Nanobody mutations on a helical face of TnpV

The surface covered by this nanobody is a helical face of TnpV, a transposon-encoded protein from Lachnospiraceae. It mixes nonpolar side chains with charged ones, including several lysines.

Target sequence, possibly one domain of the protein: MEKHIYDDKNGLHYTLAEDSMYYPDLALPQEEDVWVGKYGLLCEAYLREHRNSLYMSLYLSGKLNKHLLEINEQAQTQIDKMVAHWAKLNGCDEKFKATNQTAWVARMNNYKMMAEELIMKKNIYI

Starting nanobody: EVQLVESGGGLVQAGGSLRLSCVASGIISENDIMAWYRQPPGNERDWVATIAIDIKFYADSVKGRFTVSRDNAKNTLYLQMNSLEPEDTATYYCWDFDRDIWGQGTLVTVSS

This is the structural model for those sequences.
Amino acid sequence: MEKHIYDDKNGLHYTLAEDSMYYPDLALPQEEDVWVGKYGLLCEAYLREHRNSLYMSLYLSGKLNKHLLEINEQAQTQIDKMVAHWAKLNGCDEKFKATNQTAWVARMNNYKMMAEELIMKKNIYI
Amino acid sequence: EVQLVESGGGLVQAGGSLRLSCVASGIISENDIMAWYRQPPGNERDWVATIAIDIKFYADSVKGRFTVSRDNAKNTLYLQMNSLEPEDTATYYCWDFDRDIWGQGTLVTVSS
């Protein structure tokens, strides 16, 4: 049996223990295996490049994934609220969709893009 | 609790200008998402402009003519309206997205 192995699916190194079981090396956090969502990934990239002290604090304490998941949920909730609000006030509802589907899709995509820009600046790129 | 009060509305000739103000009773941050909406007589409320931080969005009908801004020291949101048209006649409201609160509105009438 190999003493040390690498799992390229999760990017972790493993060491064979005395009980004949493989355990991940303690120096590598397990948090990279969790999908944190679009806004979580954008937040991670921002923290790594522009807020490195906070990133390293979260990473080394094992709290990074929890933080990124919370950011992703908060961002998604606020984006959905804002898009729904604009859609309602601009008449972009199911009635409009039924007779103007191409315009409806274009308008809803525009609302989402505007909401994303606002919410990312407000909640993520701080 | 934050309350919003709009002012600066009135009667103006087509081609004229007005500046609307929305004063908040509490502290507003540059991170707060604020917006202007308008309700033309007999119609539903329409979006006009949104501001947060340095990001500004405008409805196509007002782009290039209206400017949204804010003065955080005065807790005040502004809407500068230039090249006014009769179609701009409406009651104008400010809206705080984060708190989901509206002002009482200020009437703008543009005569031809």
């Amino acid at each position: 049996m190999e003493k040390h192995i690498y799992d390229d699916k999760n990017g972790l190194h493993y060491t064979l223990a005395e009980d004949s079981m493989y355990y991940p090396d303690l120096a590598l956090p397990q948090e990279e295996d969790v999908w944190v969502g679009k806004y979580g990934l954008l937040c991670e990239a921002y923290l790594r490049e522009h807020r490195n002290s906070l990133y390293m604090s979260l990473y080394l304490s094992g709290k990074l994934n929890k933080h990124l998941l919370e950011i992703n949920e908060q961002a998604q909730t606020q984006i959905d609220k804002m898009v729904a609000h604009w859609a309602k006030l601009n008449g972009c509802d199911e009635k409009f969709k039924a007779t103007n589907q191409t315009a409806w899709v274009a308008r809803m995509n525009n609302y989402k893009m505007m909401a994303e820009e606002l919410i990312m600046k407000k909640n993520i790129y701080i | 609790e934050v309350q919003l009060v709009e002012s600066g509305g009135g009667l103006v000739q087509a081609g004229g200008s007005l500046r609307l103000s929305c004063v908040a009773s509490g502290i507003i941050s540059e991170n707060d998402i604020m917006a202007w909406y308008r309700q033309p007589p007999g119609n539903e409320r329409d979006w006009v402009a949104t501001i947060a931080i340095d990001i500004k969005f405008y409805a196509d009908s007002v782009k290039g003519r209206f400017t949204v801004s804010r003065d955080n020291a005065k807790n005040t949101l502004y809407l500068q309206m230039n090249s006014l048209e009769p179609e701009d006649t409406a009651t104008y409201y400010c809206w705080d997205f984060d708190r989901d609160i509206w002002g009482q509105g200020t009437l703008v009438t543009v005569s031809s």

The structures, and all the effects on binding described here, come from a prediction model and not from experiments. Residues are numbered sequentially along each chain, without an antibody numbering scheme. Each candidate carries one new mutation in the nanobody and is compared with the parent sequence, meaning the best design up to that point.

1. Problem: What does F57G do in the binder's CDR2 loop? Solution: It is disfavored by the calculation. The F57 ring lies against target M114, E117 and L118, whereas the glycine candidate cannot be placed on the target with confidence. Glycine has no side chain, so it probably leaves this largely nonpolar patch uncovered.

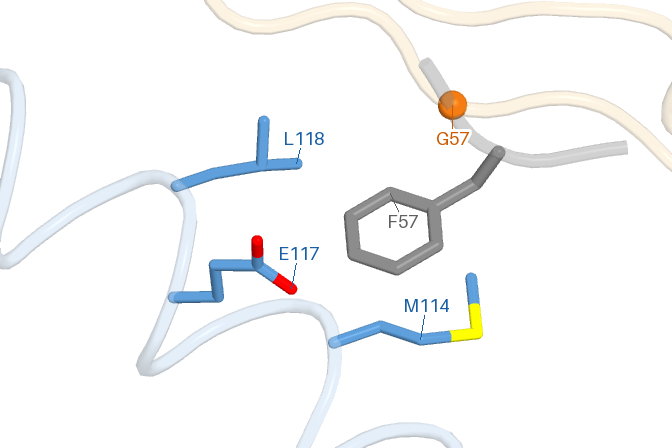
F57G beside target M114, E117 and L118, with the old side chain gray, the new one orange and target residues blue, as in all close-ups. Only one of the repeated predictions is pictured each time, with dashes for its possible hydrogen bonds; only those that persist from model to model count as bonds in the text.

2. Problem: How does N31D, in CDR1, compare with the parent sequence? Solution: The prediction is about level. Binder N31 only grazes target K122, while aspartate rests against it. Although the charges are opposite, no salt bridge appears, and the closer contact brings no clear gain. N31 stays.

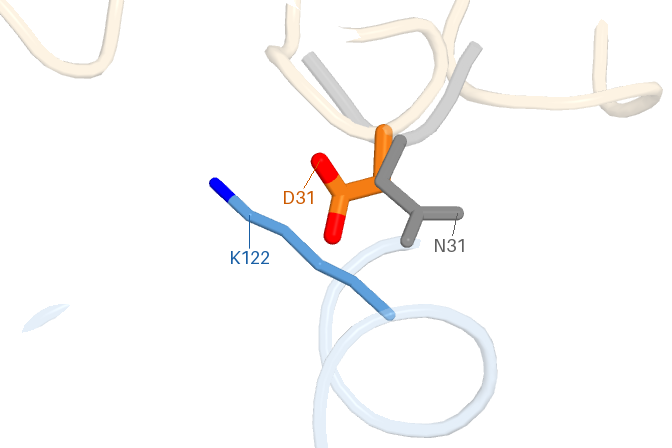
N31D with target K122.

3. Problem: What happens with the polar substitution F57N in CDR2? Solution: The modelled interaction gets weaker. The parent's ring covers target M114, E117 and L118, but the asparagine candidate has no reliable placement. A short amide is likely a poor partner for methionine and leucine, which offer little to satisfy its hydrogen-bonding groups.

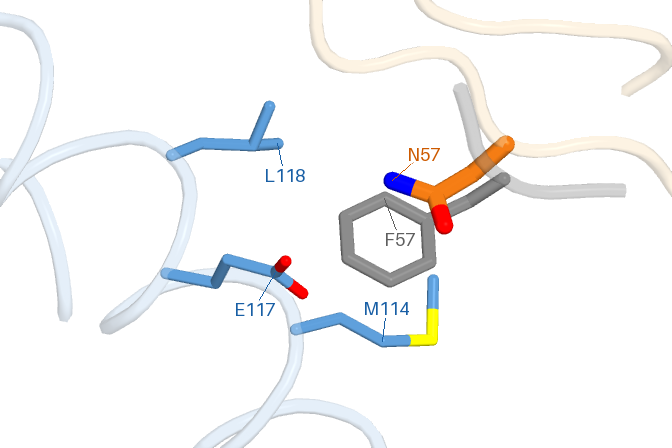
F57N next to target M114, E117 and L118.

4. Problem: How does the design respond to I55G, also in CDR2? Solution: This candidate is less likely to bind, by the model. Binder I55 nestles among target E117, L118 and K121, and without it the complex becomes uncertain. Even charged residues have greasy carbon stems, which isoleucine can plausibly cover together with the leucine. Glycine may also loosen the loop.

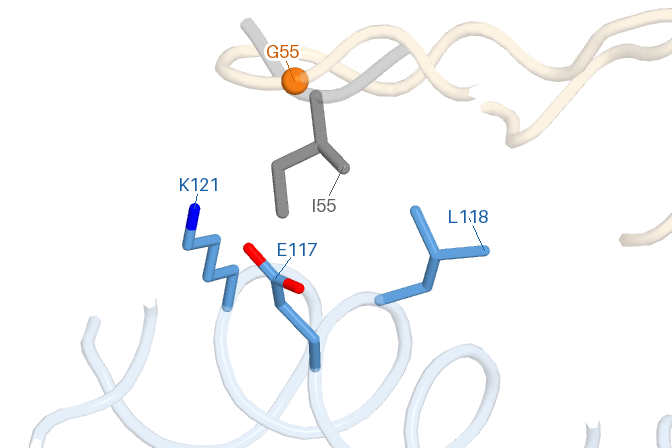
I55G among target E117, L118 and K121.

5. Problem: What is the effect of exchanging one ring for another with F57H? Solution: The candidate comes out behind in the prediction. Phenylalanine sits over target M114, E117 and L118, while histidine yields no dependable arrangement. Its ring is smaller and more polar, which suggests that being aromatic is not enough at this position.

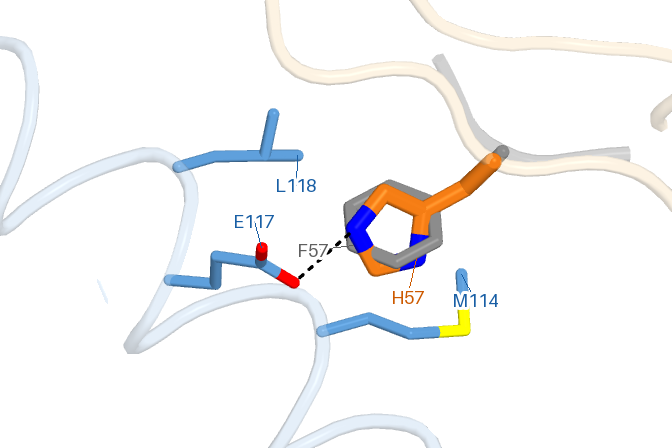
F57H alongside target M114, E117 and L118.

6. Problem: What follows from placing a nonpolar residue in CDR1 with N31V? Solution: The modelled interaction hardly changes. Valine, like asparagine, only brushes target K122. Since aspartate also made little difference, this side chain seems peripheral in the present parent sequence, which is kept.

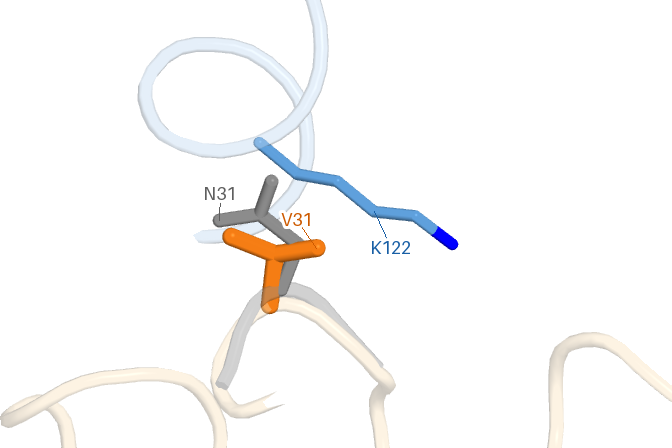
N31V near target K122.

7. Problem: How does F97M fare in CDR3? Solution: The calculation disfavors it. Binder F97 presses against target Q78, K81 and M82, and the model cannot settle on a position for the methionine candidate. Methionine is hydrophobic too, but its flexible chain may be a poor substitute for a broad, rigid ring.

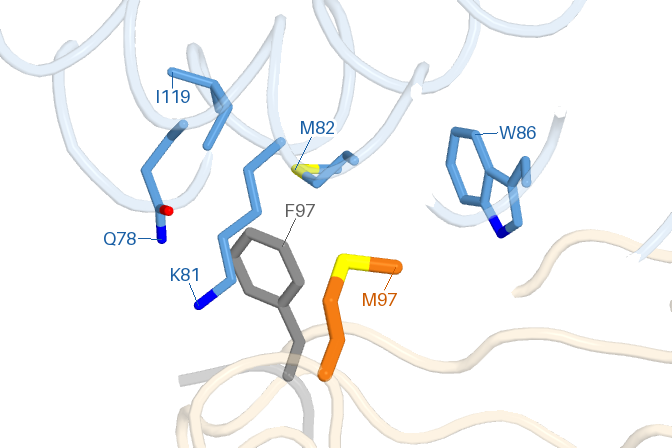
F97M with target Q78, K81, M82, W86 and I119.

8. Problem: What does A52F do in CDR2? Solution: The modelled interaction gets stronger. Alanine scarcely reaches target L118, whereas phenylalanine contacts L118, K121 and K122. The backbone of binder N31 also gains a hydrogen bond to target K122. The larger side chain probably fills spare room between the leucine and the lysine stems. A52F joins the parent sequence.

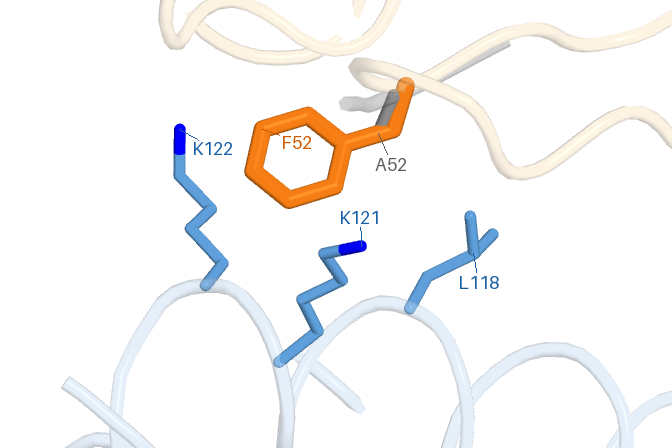
A52F beside target L118, K121 and K122.

9. Problem: How does the model respond to I33V in CDR1? Solution: The candidate falls far behind in the prediction. Binder I33 touches target M82 and K122, but with valine no trustworthy complex emerges. Only one methylene group is removed, so the size of the effect suggests a close fit that depends on isoleucine's reach.

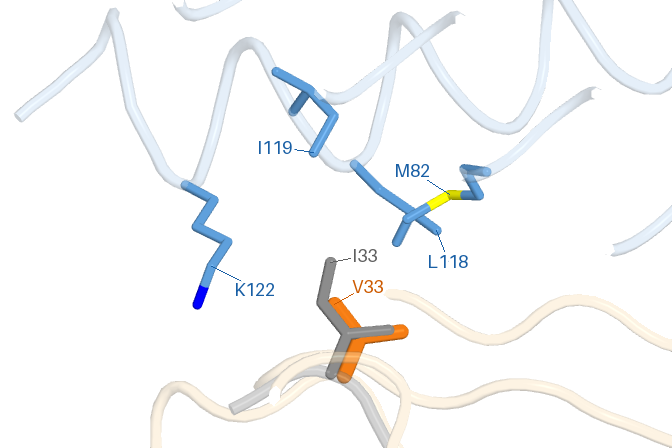
I33V with target M82, L118, I119 and K122.

10. Problem: What does N31D do now that the parent sequence contains F52? Solution: This time it is disfavored by the calculation. The backbone hydrogen bond from binder position 31 to target K122 survives, but binder I53 loses contact with target K121. That may reflect a small shift in CDR2, though the contacts do not show why. A mutation that is neutral in one background can be costly in another.

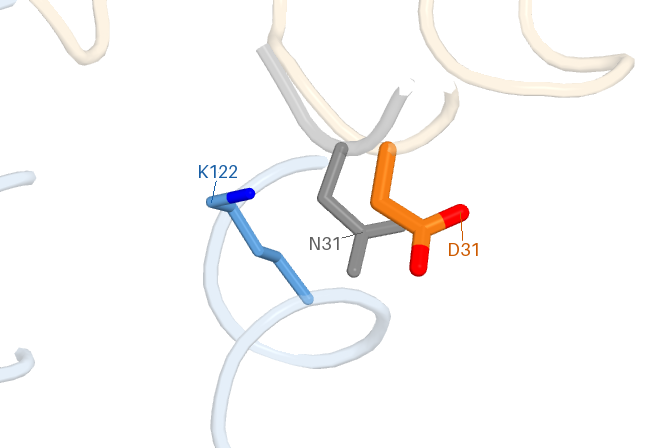
N31D next to target K122.

11. Problem: What is the result of F57V in CDR2? Solution: By the model, this candidate is much less likely to bind. The parent's F57 spans target M114, E117 and L118, while the valine version has no well-defined placement. Valine is nonpolar but short. Taken with glycine, asparagine and histidine, it suggests that this patch needs both size and hydrophobic character.

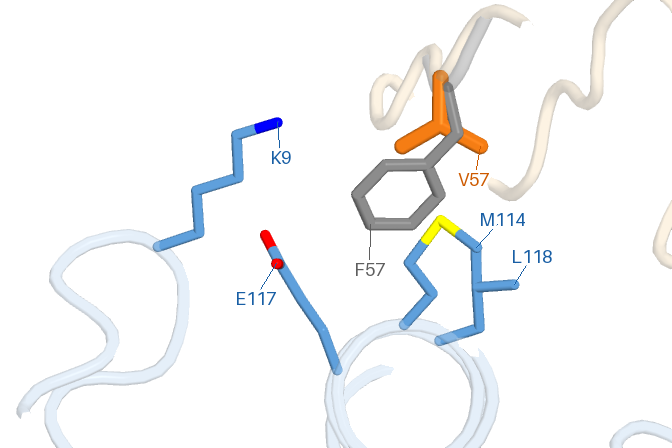
F57V, laid onto the earlier design's pose, with target K9, M114, E117 and L118.

12. Problem: How does D54Y, in CDR2, affect the design? Solution: The modelled interaction weakens. Binder D54 forms a salt bridge with target K121. Tyrosine still leans on that lysine but has no negative charge to offer, and the contact apparently does not make up for the lost ion pair.

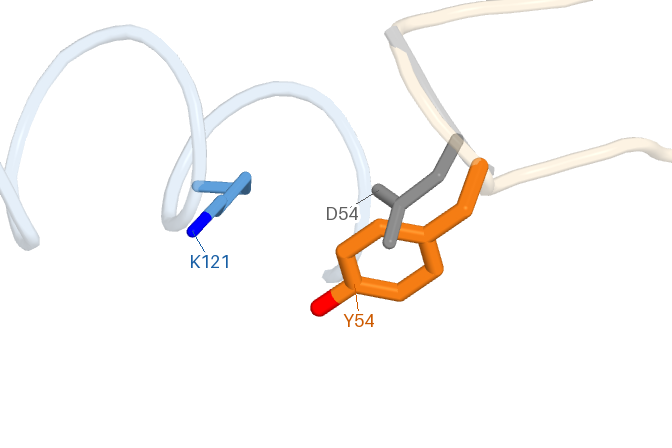
D54Y beside target K121.

13. Problem: What happens with W95G in CDR3? Solution: It is strongly favored by the calculation. Tryptophan lies against target H85, while glycine makes no lasting contact with the target. Elsewhere, binder F97 now reaches H85, and binder W47, in the framework, gains contact with target L89. The bulky tryptophan may have kept these other rings from seating well, so a residue that touches the target is not necessarily helping. W95G is carried forward alongside A52F.

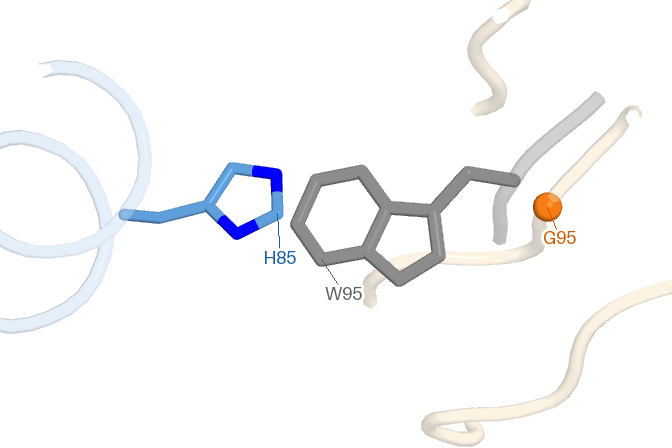
W95G near target H85.

14. Problem: How does F97L, in CDR3, compare with this parent sequence? Solution: It comes out far behind in the prediction. Binder F97 now meets target K81, M82 and H85, whereas leucine manages only a glancing touch on H85. As with methionine earlier, an aliphatic side chain seems unable to cover the area that the flat ring does.

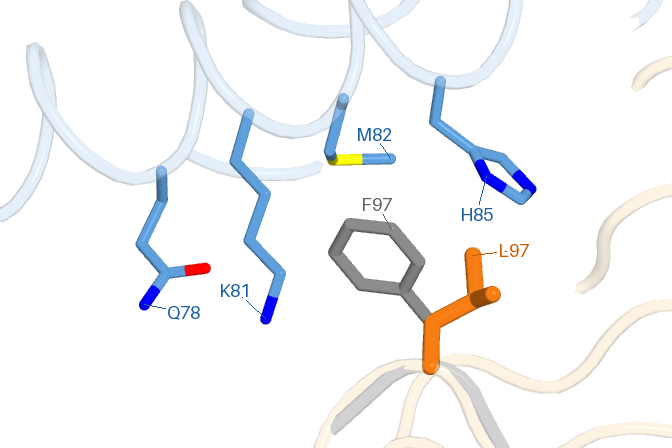
F97L with target Q78, K81, M82 and H85.

15. Problem: What does D98A do in CDR3? Solution: Binding becomes less likely, by the model. Binder D98 makes a salt bridge with target K122, while alanine has no persistent target contact. Binder I33 also loses its contact with K122, which suggests that the aspartate both pairs with the lysine's charge and holds it in place.

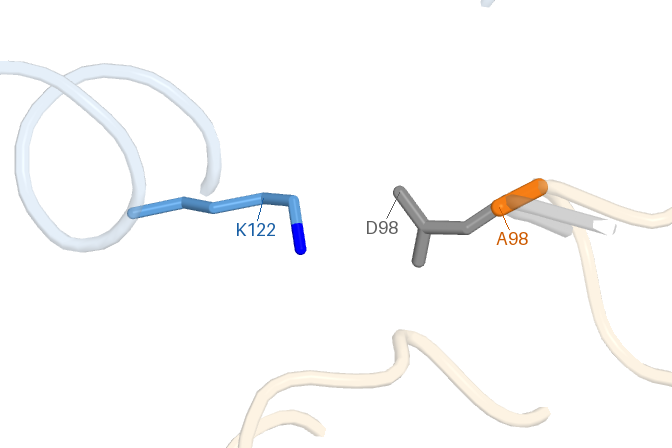
D98A next to target K122.

16. Problem: What is the effect of D32E in CDR1? Solution: The calculation has no clear preference. Aspartate and glutamate each just skim target K122. The extra length creates no salt bridge, so this position appears to lie at the margin of the interface. The parent sequence keeps D32.

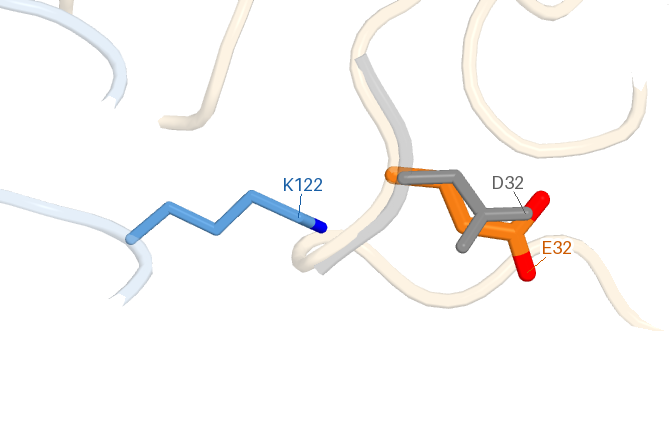
D32E near target K122.

17. Problem: How does the design fare with D98Y in CDR3? Solution: The modelled interaction gets much weaker. Tyrosine gives up the salt bridge to target K122, although it lies against both K122 and Q78 on the target and hydrogen-bonds to Q78. Together with the alanine result, this suggests that the negative charge matters more than added contact. The ring's bulk may account for the larger penalty.

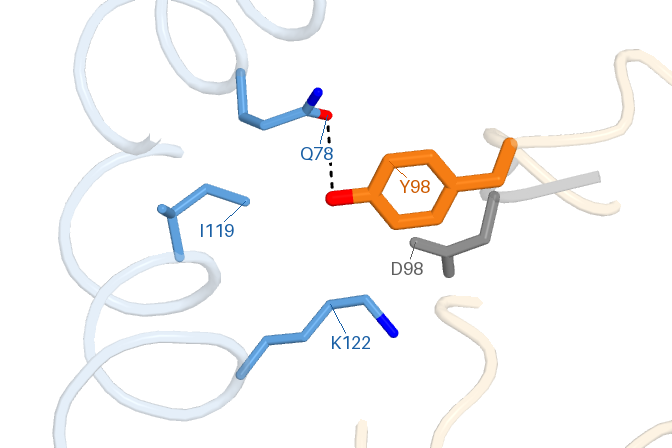
D98Y with target Q78, I119 and K122.

18. Problem: What follows from F52L in CDR2? Solution: The two designs come out about even in the prediction. Leucine touches the same target residues as phenylalanine: L118, K121 and K122. Since alanine did less well earlier, this position seems to need hydrophobic bulk but not necessarily a ring. F52 is retained.

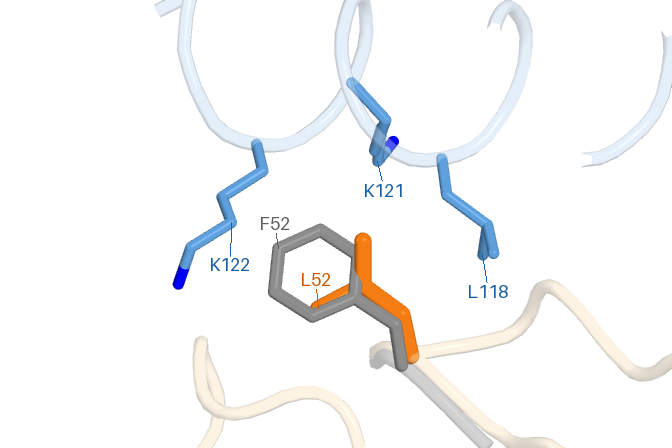
F52L beside target L118, K121 and K122.

The best design overall is candidate 13, which carries A52F and W95G. It comes out far ahead of the starting nanobody in the prediction, although its modelled interface is only moderately confident and its real binding is unknown.

Final nanobody: EVQLVESGGGLVQAGGSLRLSCVASGIISENDIMAWYRQPPGNERDWVATIFIDIKFYADSVKGRFTVSRDNAKNTLYLQMNSLEPEDTATYYCGDFDRDIWGQGTLVTVSS

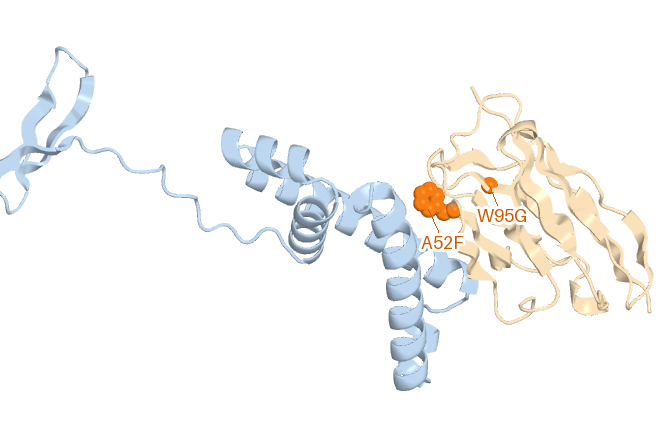
The whole final complex, with the target pale blue, the binder pale orange and the side chains that differ from the start as orange spheres.

On the target helix bearing M114, E117, L118, K121 and K122, the predictions favor broad nonpolar coverage from the binder: phenylalanine at 57, isoleucine at 55, and phenylalanine or leucine at 52. They also favor an acidic partner for each of these two lysines, with binder D54 pairing with target K121 and binder D98 with target K122.

Across target K81, M82 and H85, the predictions favor a phenylalanine ring at binder position 97, with isoleucine at 33 bridging target M82 and K122. Glycine is preferred to tryptophan at binder position 95, probably because it leaves room. The framework completes the modelled interface, with binder Y37 against target H85 and L89 and binder W47 against target W86 and L89, though neither was mutated.

The changes to avoid, by the model, are smaller or more polar side chains at binder position 57, trimming I33 or I55, aliphatic replacements for F97, and trading either salt bridge for an uncharged residue. The mutations tried at binder positions 31 and 32 offer no predicted gain, and aspartate at 31 is disfavored once F52 is present.